Fitting a nanobody to a ChrR-like cupin

The surface this nanobody covers belongs to a ChrR-like cupin domain-containing protein from Rathayibacter. It is made of a few short stretches of strand and the loops around them, including a long loop near the N-terminus. Both the structures and the binding outcomes described here come from computation, not from measurement.

Target sequence: MLNQSEHSVPVLFRTLANGGFGESALTFEPLTSDGRSGVEIHRLYTAAETGGSAAAVVRYLPGATAKTHRHTGHELIYVVSGELETEAGRHPAGSLLSLSPDSVHTPRSPLGCLALVVWEKAVQPL

Starting nanobody: DVQLQESGGGLVQAGGSLRLSCAASGSINSNTVLGWWRQAPGKEREFVARIDMGGTPFLADSVKGRFTISIDSAENTLALQMNRLKPEDTAVYYCFAQSLRFYWGQGTQVTVSS

Modelled complex:
């Protein structure tokens, strides 16, 4: 789905047998929308490409914050490393969150985290 | 993998200064962010400061103006200069590295007496 033209499977990162990570194709850029501080993003696919849905790897640097926000579609968050805080508590690596449409949350990560985020309906910047 | 070793903790009088150091080795690249967090007895872990490999710092509001974070990128050595220390700064201080995952050291105790 993500890479179709060269018949290869692009690898963004992988866990090595010793528990570390190999080389990464991730390139983070600041994500400052919605009052975010210390949040970075590597976009996988965007609403412009799909007509609505988007996915990204999001990095919360330690001390990162975001304003309370709402999405109109479903949202999945898989915590790859570190810890994400929501109103439902603390979610360490290996946690998978499934957020219902129109849910309201204020994500925080005082200790930092890396997460895979999938949006059914991502808002396009104007 | 990243290996981290803190040093420089100790006992100091309120108003005094300490300099913490962290030696970092292993898989460090331009996406790595280094920093410090701390945990006082009976309290949650607290972010203190971070710095990217380009040298851009970010400090928690509780320590701004008193603490300075720096990195010697040639030696992968992280420092936290702590000035005007207060009893509430008493904690175990942990150096961290964030890349695709988190790494942290064993911690170094800082105790600030009045």
């Amino acid at each position: 789905m993500l890479n179709q033209s060269e018949h290869s499977v692009p690898v963004l990162f992988r866990t090595l047998a010793n528990g570390g990570f190999g080389e990464s194709a991730l390139t983070f850029e600041p994500l400052t929308s919605d009052g975010r501080s210390g949040v970075e993003i590597h976009r996988l696919y965007t609403a412009a490409e799909t007509g609505g849905s988007a996915a990204a790897v999001v990095r919360y640097l330690p001390g990162a914050t975001a304003k309370t926000h709402r999405h109109t579609g479903h949202e999945l968050i898989y915590v790859v490393s570190g810890e994400l805080e929501t109103e439902a508590g603390r979610h360490p690596a290996g946690s998978l969150l499934s957020l219902s449409p129109d849910s309201v949350h204020t994500p925080r990560s005082p200790l930092g985290c890396l997460a895979l985020v999938v949006w059914e309906k991502a808002v396009q910047p104007l | 993998d990243v290996q981290l070793q803190e040093s420089g903790g100790g006992l100091v009088q309120a108003g005094g200064s300490l300099r913490l150091s962290c030696a970092a080795s292993g898989s460090i690249n331009s996406n790595t962010v280094l920093g410090w967090w701390r945990q006082a007895p009976g309290k949650e872990r607290e972010f203190v400061a971070r710095i990217d490999m380009g040298g851009t710092p970010f400090l928690a509001d509780s320590v701004k103006g008193r603490f300075t974070i720096s990195i010697d990128s040639a030696e992968n050595t992280l420092a936290l200069q702590m000035n005007r220390l207060k009893p509430e700064d008493t904690a175990v201080y942990y150096c961290f590295a964030q890349s695709l995952r988190f790494y942290w050291g064993q911690g170094t105790q800082v105790t600030v007496s009045s």

Residues are numbered sequentially along each chain, with no antibody numbering scheme. At the start, the binder's CDR3 reaches from target F13 and F21 across R59, L61 and P62 to L111 through L114. CDR1, CDR2 and several framework residues add contacts around it. Every replacement is in the binder, and each variant is built on and compared with the reference, the best design so far.

Variant 1. Q98F replaces a CDR3 glutamine that lies against target R59 and L61 and hydrogen bonds to the backbone of Y60. Carrying it, the nanobody is predicted to bind more strongly than the starting design. The ring gives up that hydrogen bond but keeps R59 and L61 and reaches target C113. A broad nonpolar face seems worth more here than a polar tip. This variant becomes the reference.

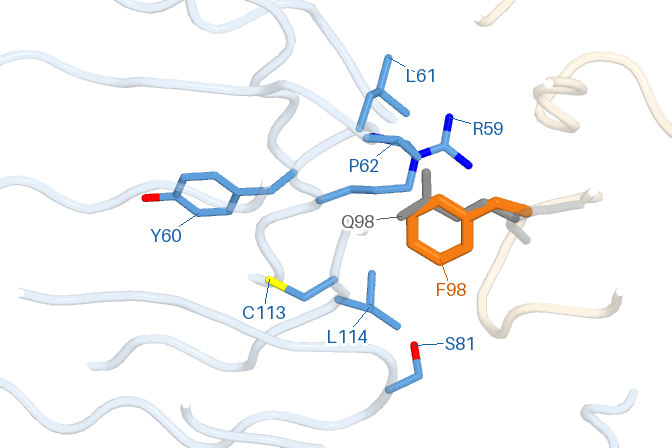
Q98F near target R59, L61 and C113, with the old side chain in gray, the new one in orange and target residues in blue. Throughout, dashed lines are the polar contacts of just the one model drawn; the discussion ignores those that don't recur across predictions.

Variant 2. N31S changes a CDR1 residue whose backbone bonds to target R59, while F98I replaces the ring resting on R59, L61 and C113. In silico, the pair should lower affinity sharply. S31 keeps the backbone bond, whereas I98 touches target L61 and P62 but no longer R59 or C113. The lost ring is the likelier cause, though the two changes are not separated. The reference stays.

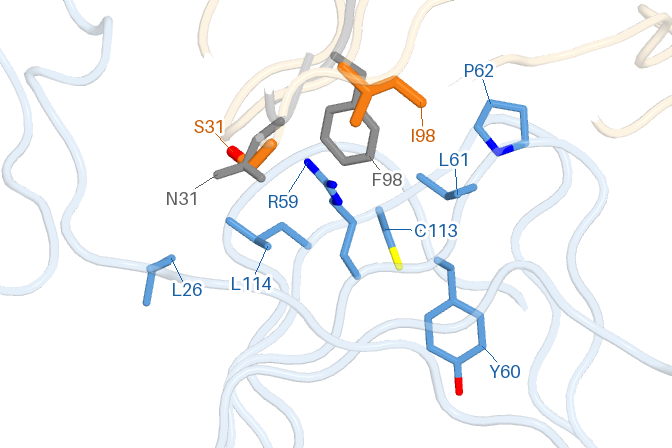
F98I and N31S with target L26, R59, L61, P62 and C113.

Variant 3. R101V and Y103I both fall in CDR3. The arginine bonds to the backbone of target G19 and leans on F21, and the tyrosine only grazes G20 and F21. The computed call is improved binding. V101 nestles against target L16, G19 and S81, bonding backbone to backbone with G19, and I103 settles on F21. Binder N29 also gains hydrogen bonds to the G20 and F21 backbone. Compact hydrophobic side chains may let this loop sit closer, and both go into the reference.

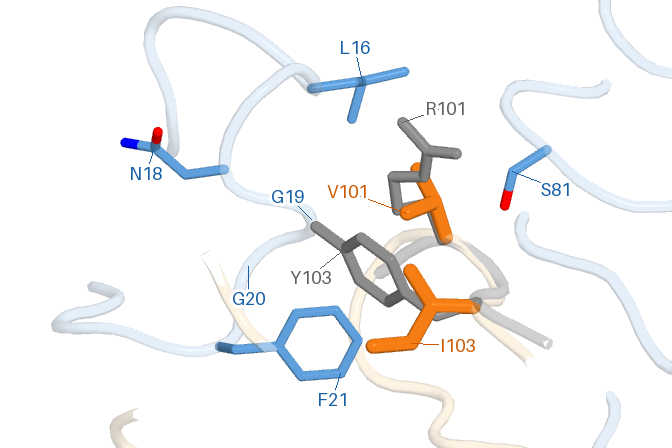
R101V and Y103I beside target L16, G19, G20, F21 and S81.

Variant 4. F98L, on its own, swaps the ring on target R59, L61 and C113 for leucine. With it, the nanobody is expected to be a much weaker binder. L98 keeps R59 and L61 but falls short of C113, and binder N29 loses its hold on target G20 and F21. Leucine is hydrophobic too, so the size and flat shape of phenylalanine probably matter. F98 is retained.

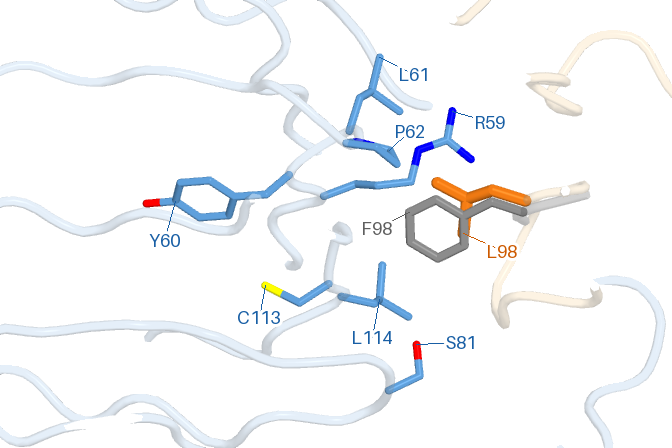
F98L among target R59, L61, P62 and C113.

Variant 5. F98L again replaces the ring, now with V101R, which restores arginine where valine contacts target L16, G19 and S81. Modelled affinity drops steeply. The pose shifts, L98 again misses C113, and R101 lies along target G19, G20 and F21, away from L16 and S81. Since F98L alone does comparable damage, we learn only that arginine does not rescue it. Neither replacement is kept.

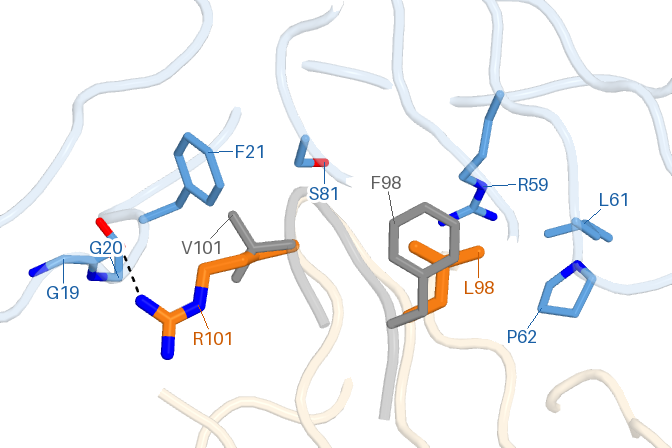
F98L and V101R with target G19, G20, F21, R59 and L61.

Variant 6. N31L removes an asparagine that bonds to the backbone of target L26 and, through its own backbone, to R59. F102I replaces a CDR3 ring lying on target P62, G82 and G112. The prediction is weakened binding. The nanobody shifts, L31 finds no lasting contact, and I102 only brushes P62 and L111. Leucine cannot make asparagine's side-chain hydrogen bond, but either change could be responsible. The reference is unchanged.

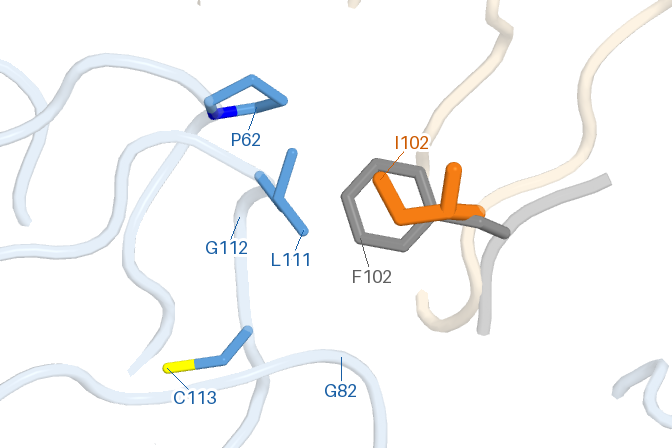
F102I near target P62, G82, L111 and G112.

Variant 7. L100Y enlarges a CDR3 leucine surrounded by target F13, L16, L26, F28 and L114, and V101I lengthens the valine next to L16, G19 and S81. Carrying both, the nanobody is predicted to bind less well. Y100 keeps F13 and meets F21 and S24, but leaves the rest of that pocket. I101 picks up target T15 and F21, and both positions lose their backbone bonds to G19. The larger pair may simply not seat as deeply, and it is dropped.

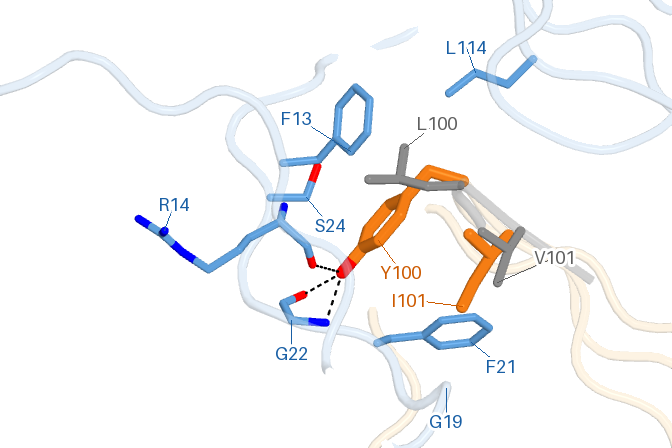
L100Y and V101I beside target F13, G19, F21, S24 and L114.

Variant 8. R50Q and F58Y alter CDR2, where the arginine rests on target L61 and bonds to the backbone of P62, and the phenylalanine hardly reaches S37. In silico, affinity should fall a long way. Q50 keeps L61 but loses the hydrogen bond, and binder F47 comes off target G63. Y58 remains as peripheral as before, so suspicion falls on the shorter side chain at 50. The reference stands.

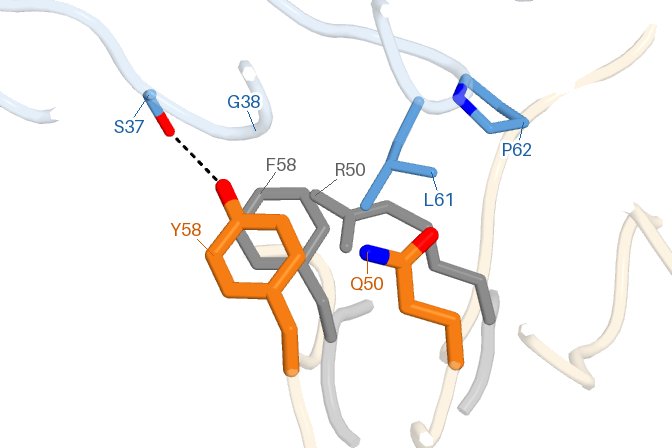
R50Q and F58Y with target S37, G38, L61 and P62.

Variant 9. I103L exchanges the isoleucine on target F21 for its isomer. Predicted binding is about the same. Leucine covers F21 as well, and the loss of a hydrogen bond from binder N29 to that residue's backbone has no evident cost. The branching at 103 seems to matter little, and I103 stays.

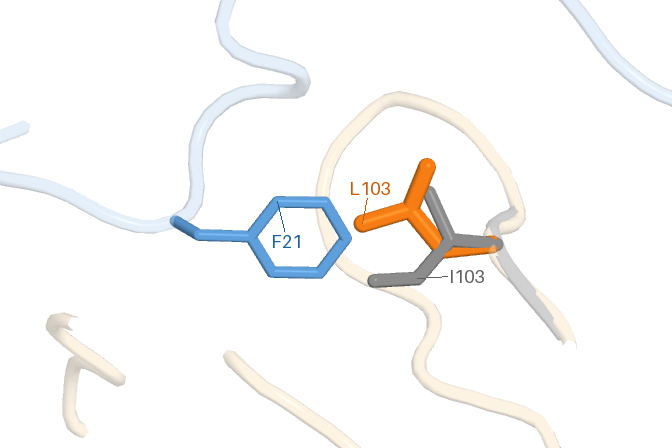
I103L next to target F21.

Variant 10. S99G removes a CDR3 side chain that bonds to the backbone of target G20 and touches G20 and F21. The nanobody is expected to bind much as the reference does. Glycine keeps only the backbone bond to target R59, which suggests that the serine side chain contributes little overall. The replacement is not carried forward.

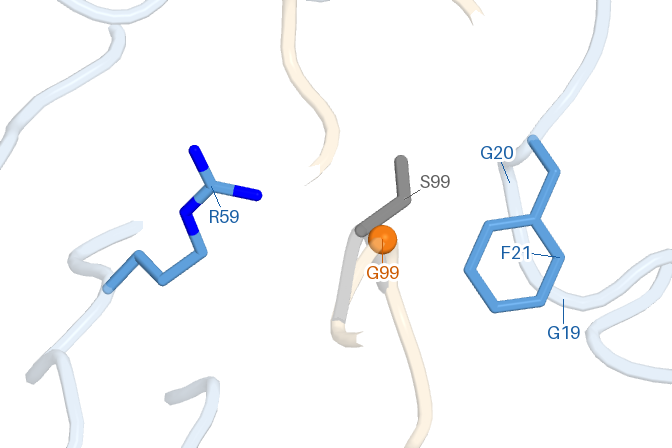
S99G near target G19, G20, F21 and R59.

Variant 11. S99F puts a ring in place of that serine by target G20 and F21, while F102V takes one away from P62, G82 and G112. Together they should raise affinity in the model. F99 lies against target G20, F21, S24 and F28 and keeps the backbone bond to R59, while V102 makes only glancing contact. Binder D1 gains target N18 and binder I28 gains F21, although N29 loses its hydrogen bonds. The new aromatic packing is a plausible source of the gain, but it is not tested alone. The pair becomes the reference.

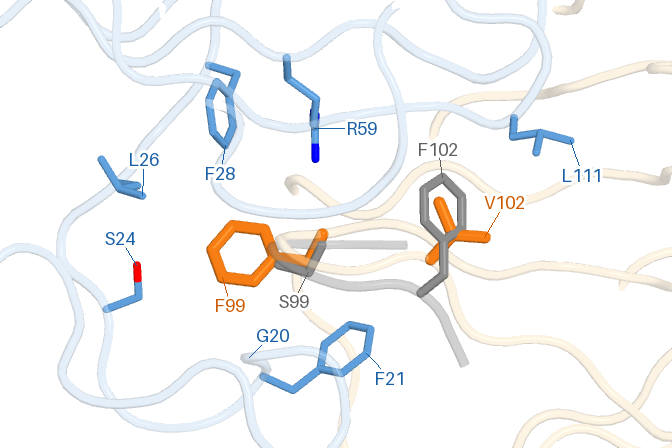
S99F and F102V with target G20, F21, S24, F28 and L111.

Variant 12. I28V trims a CDR1 isoleucine that leans on target F21. The computed call is essentially unchanged binding. Valine still reaches F21, so the extra carbon appears dispensable. The reference keeps I28.

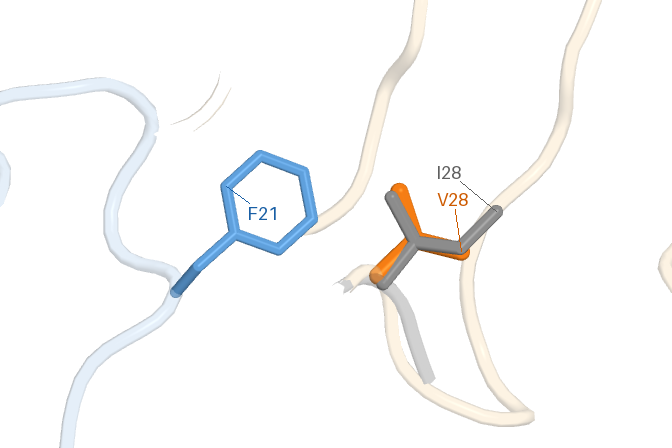
I28V beside target F21.

Variant 13. R50T shortens the arginine on target L61 and P62, and L100F puts a ring in place of the leucine among F13, L16, L26, F28 and L114. With these, the nanobody is predicted to be a far weaker binder. No reliable pose emerges, so there are no new contacts to read. Both positions also feature in earlier losing pairs, and the blame cannot be divided. Both are discarded.

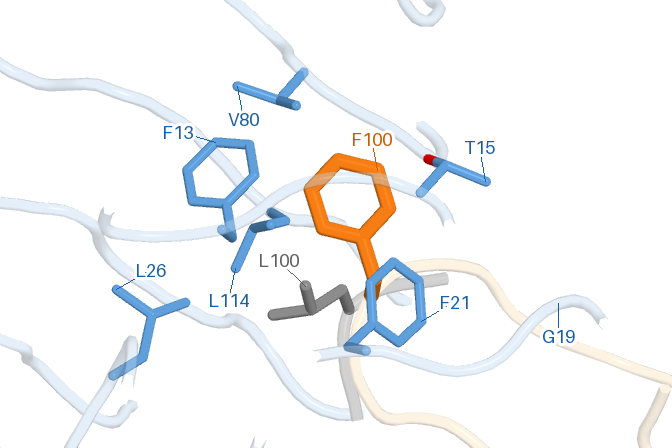
L100F with target F13, G19, F21, L26 and L114.

Variant 14. F98A removes the ring that now spans target R59, L61, P62, G112 and C113, and V101A shrinks the valine against L16, G19 and S81. In silico, this should cut affinity severely. A98 scarcely meets the target, and A101 touches only F21, losing the backbone bond to G19. Binder D1 and V2 also lose contacts with the target. Methyl groups probably leave both sites underfilled, and the reference holds.

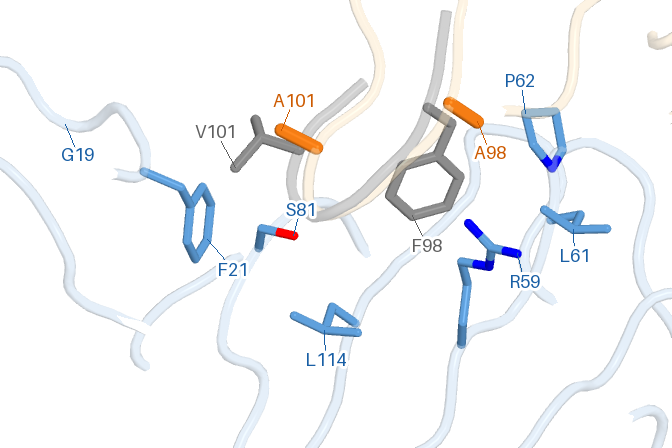
F98A and V101A near target G19, F21, R59, L61 and S81.

Variant 15. F98D places a negative charge where the ring lies between target R59, L61, P62 and C113. Predicted binding is greatly weakened, and the modelled complex is too uncertain to interpret. Aspartate might look like a partner for R59, but the likely price is lost packing and a charge on a largely nonpolar patch. F98 remains.

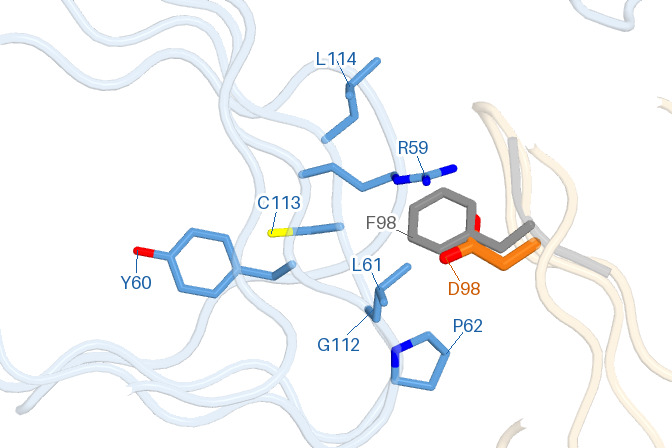
F98D among target R59, L61, P62, G112 and C113.

Variant 16. S27D changes a CDR1 serine that barely reaches target F21, and V102M lengthens the valine skimming P62 and L111. Carrying both, the nanobody is expected to bind about as well as the reference. D27 stays at the margin, M102 reaches target P62, and binder F47 loses G63. These small trades bring no clear gain, so neither replacement is adopted.

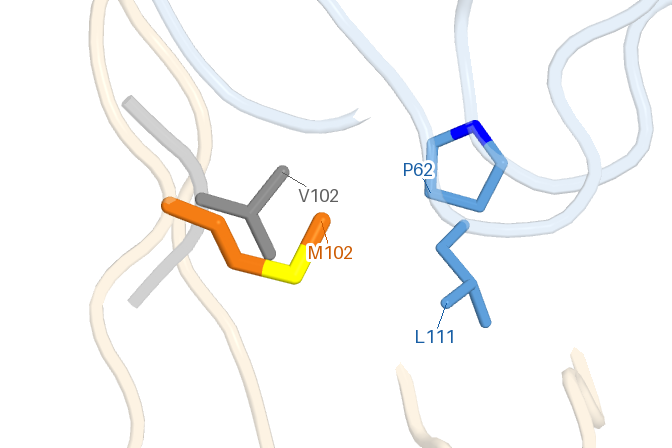
V102M beside target P62 and L111.

The best design is variant 11, which carries Q98F, S99F, R101V, F102V and Y103I. Its interface is modelled with confidence, and it is predicted to bind far more strongly than the starting nanobody.

Final nanobody: DVQLQESGGGLVQAGGSLRLSCAASGSINSNTVLGWWRQAPGKEREFVARIDMGGTPFLADSVKGRFTISIDSAENTLALQMNRLKPEDTAVYYCFAFFLVVIWGQGTQVTVSS

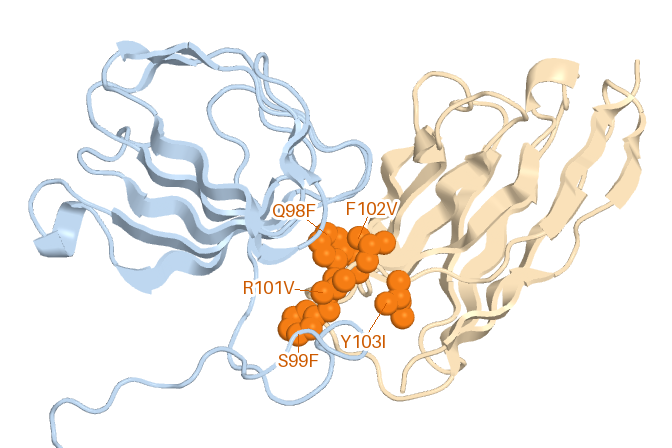
The final complex, with the target in pale blue, the binder in pale orange and side chains that differ from the start as orange spheres.

For this target, the predictions favor a hydrophobic CDR3 with well-matched shapes at binder positions 98 to 101. The clearest preference is phenylalanine at 98, over target R59, L61, P62 and C113. It beats glutamine, leucine and aspartate in single replacements, and pairs containing isoleucine or alanine there also fare badly. On evidence from paired changes, the predictions also favor a ring at 99 against target F21 and F28, leucine at 100 among F13, L16, L26 and L114, and valine at 101 by L16 and S81. Backbone hydrogen bonds to target G19, R59 and S81 accompany this packing.

Outside CDR3, the predictions favor keeping binder R50 for its bond to target P62 and, more tentatively, N31. Binder positions 27, 28, 102 and 103 tolerate some change, with aliphatic side chains at 28 and 103 covering target F21. The changes they argue against are a smaller or charged residue at 98 and, less certainly, a ring at 100 or a shorter side chain at 50.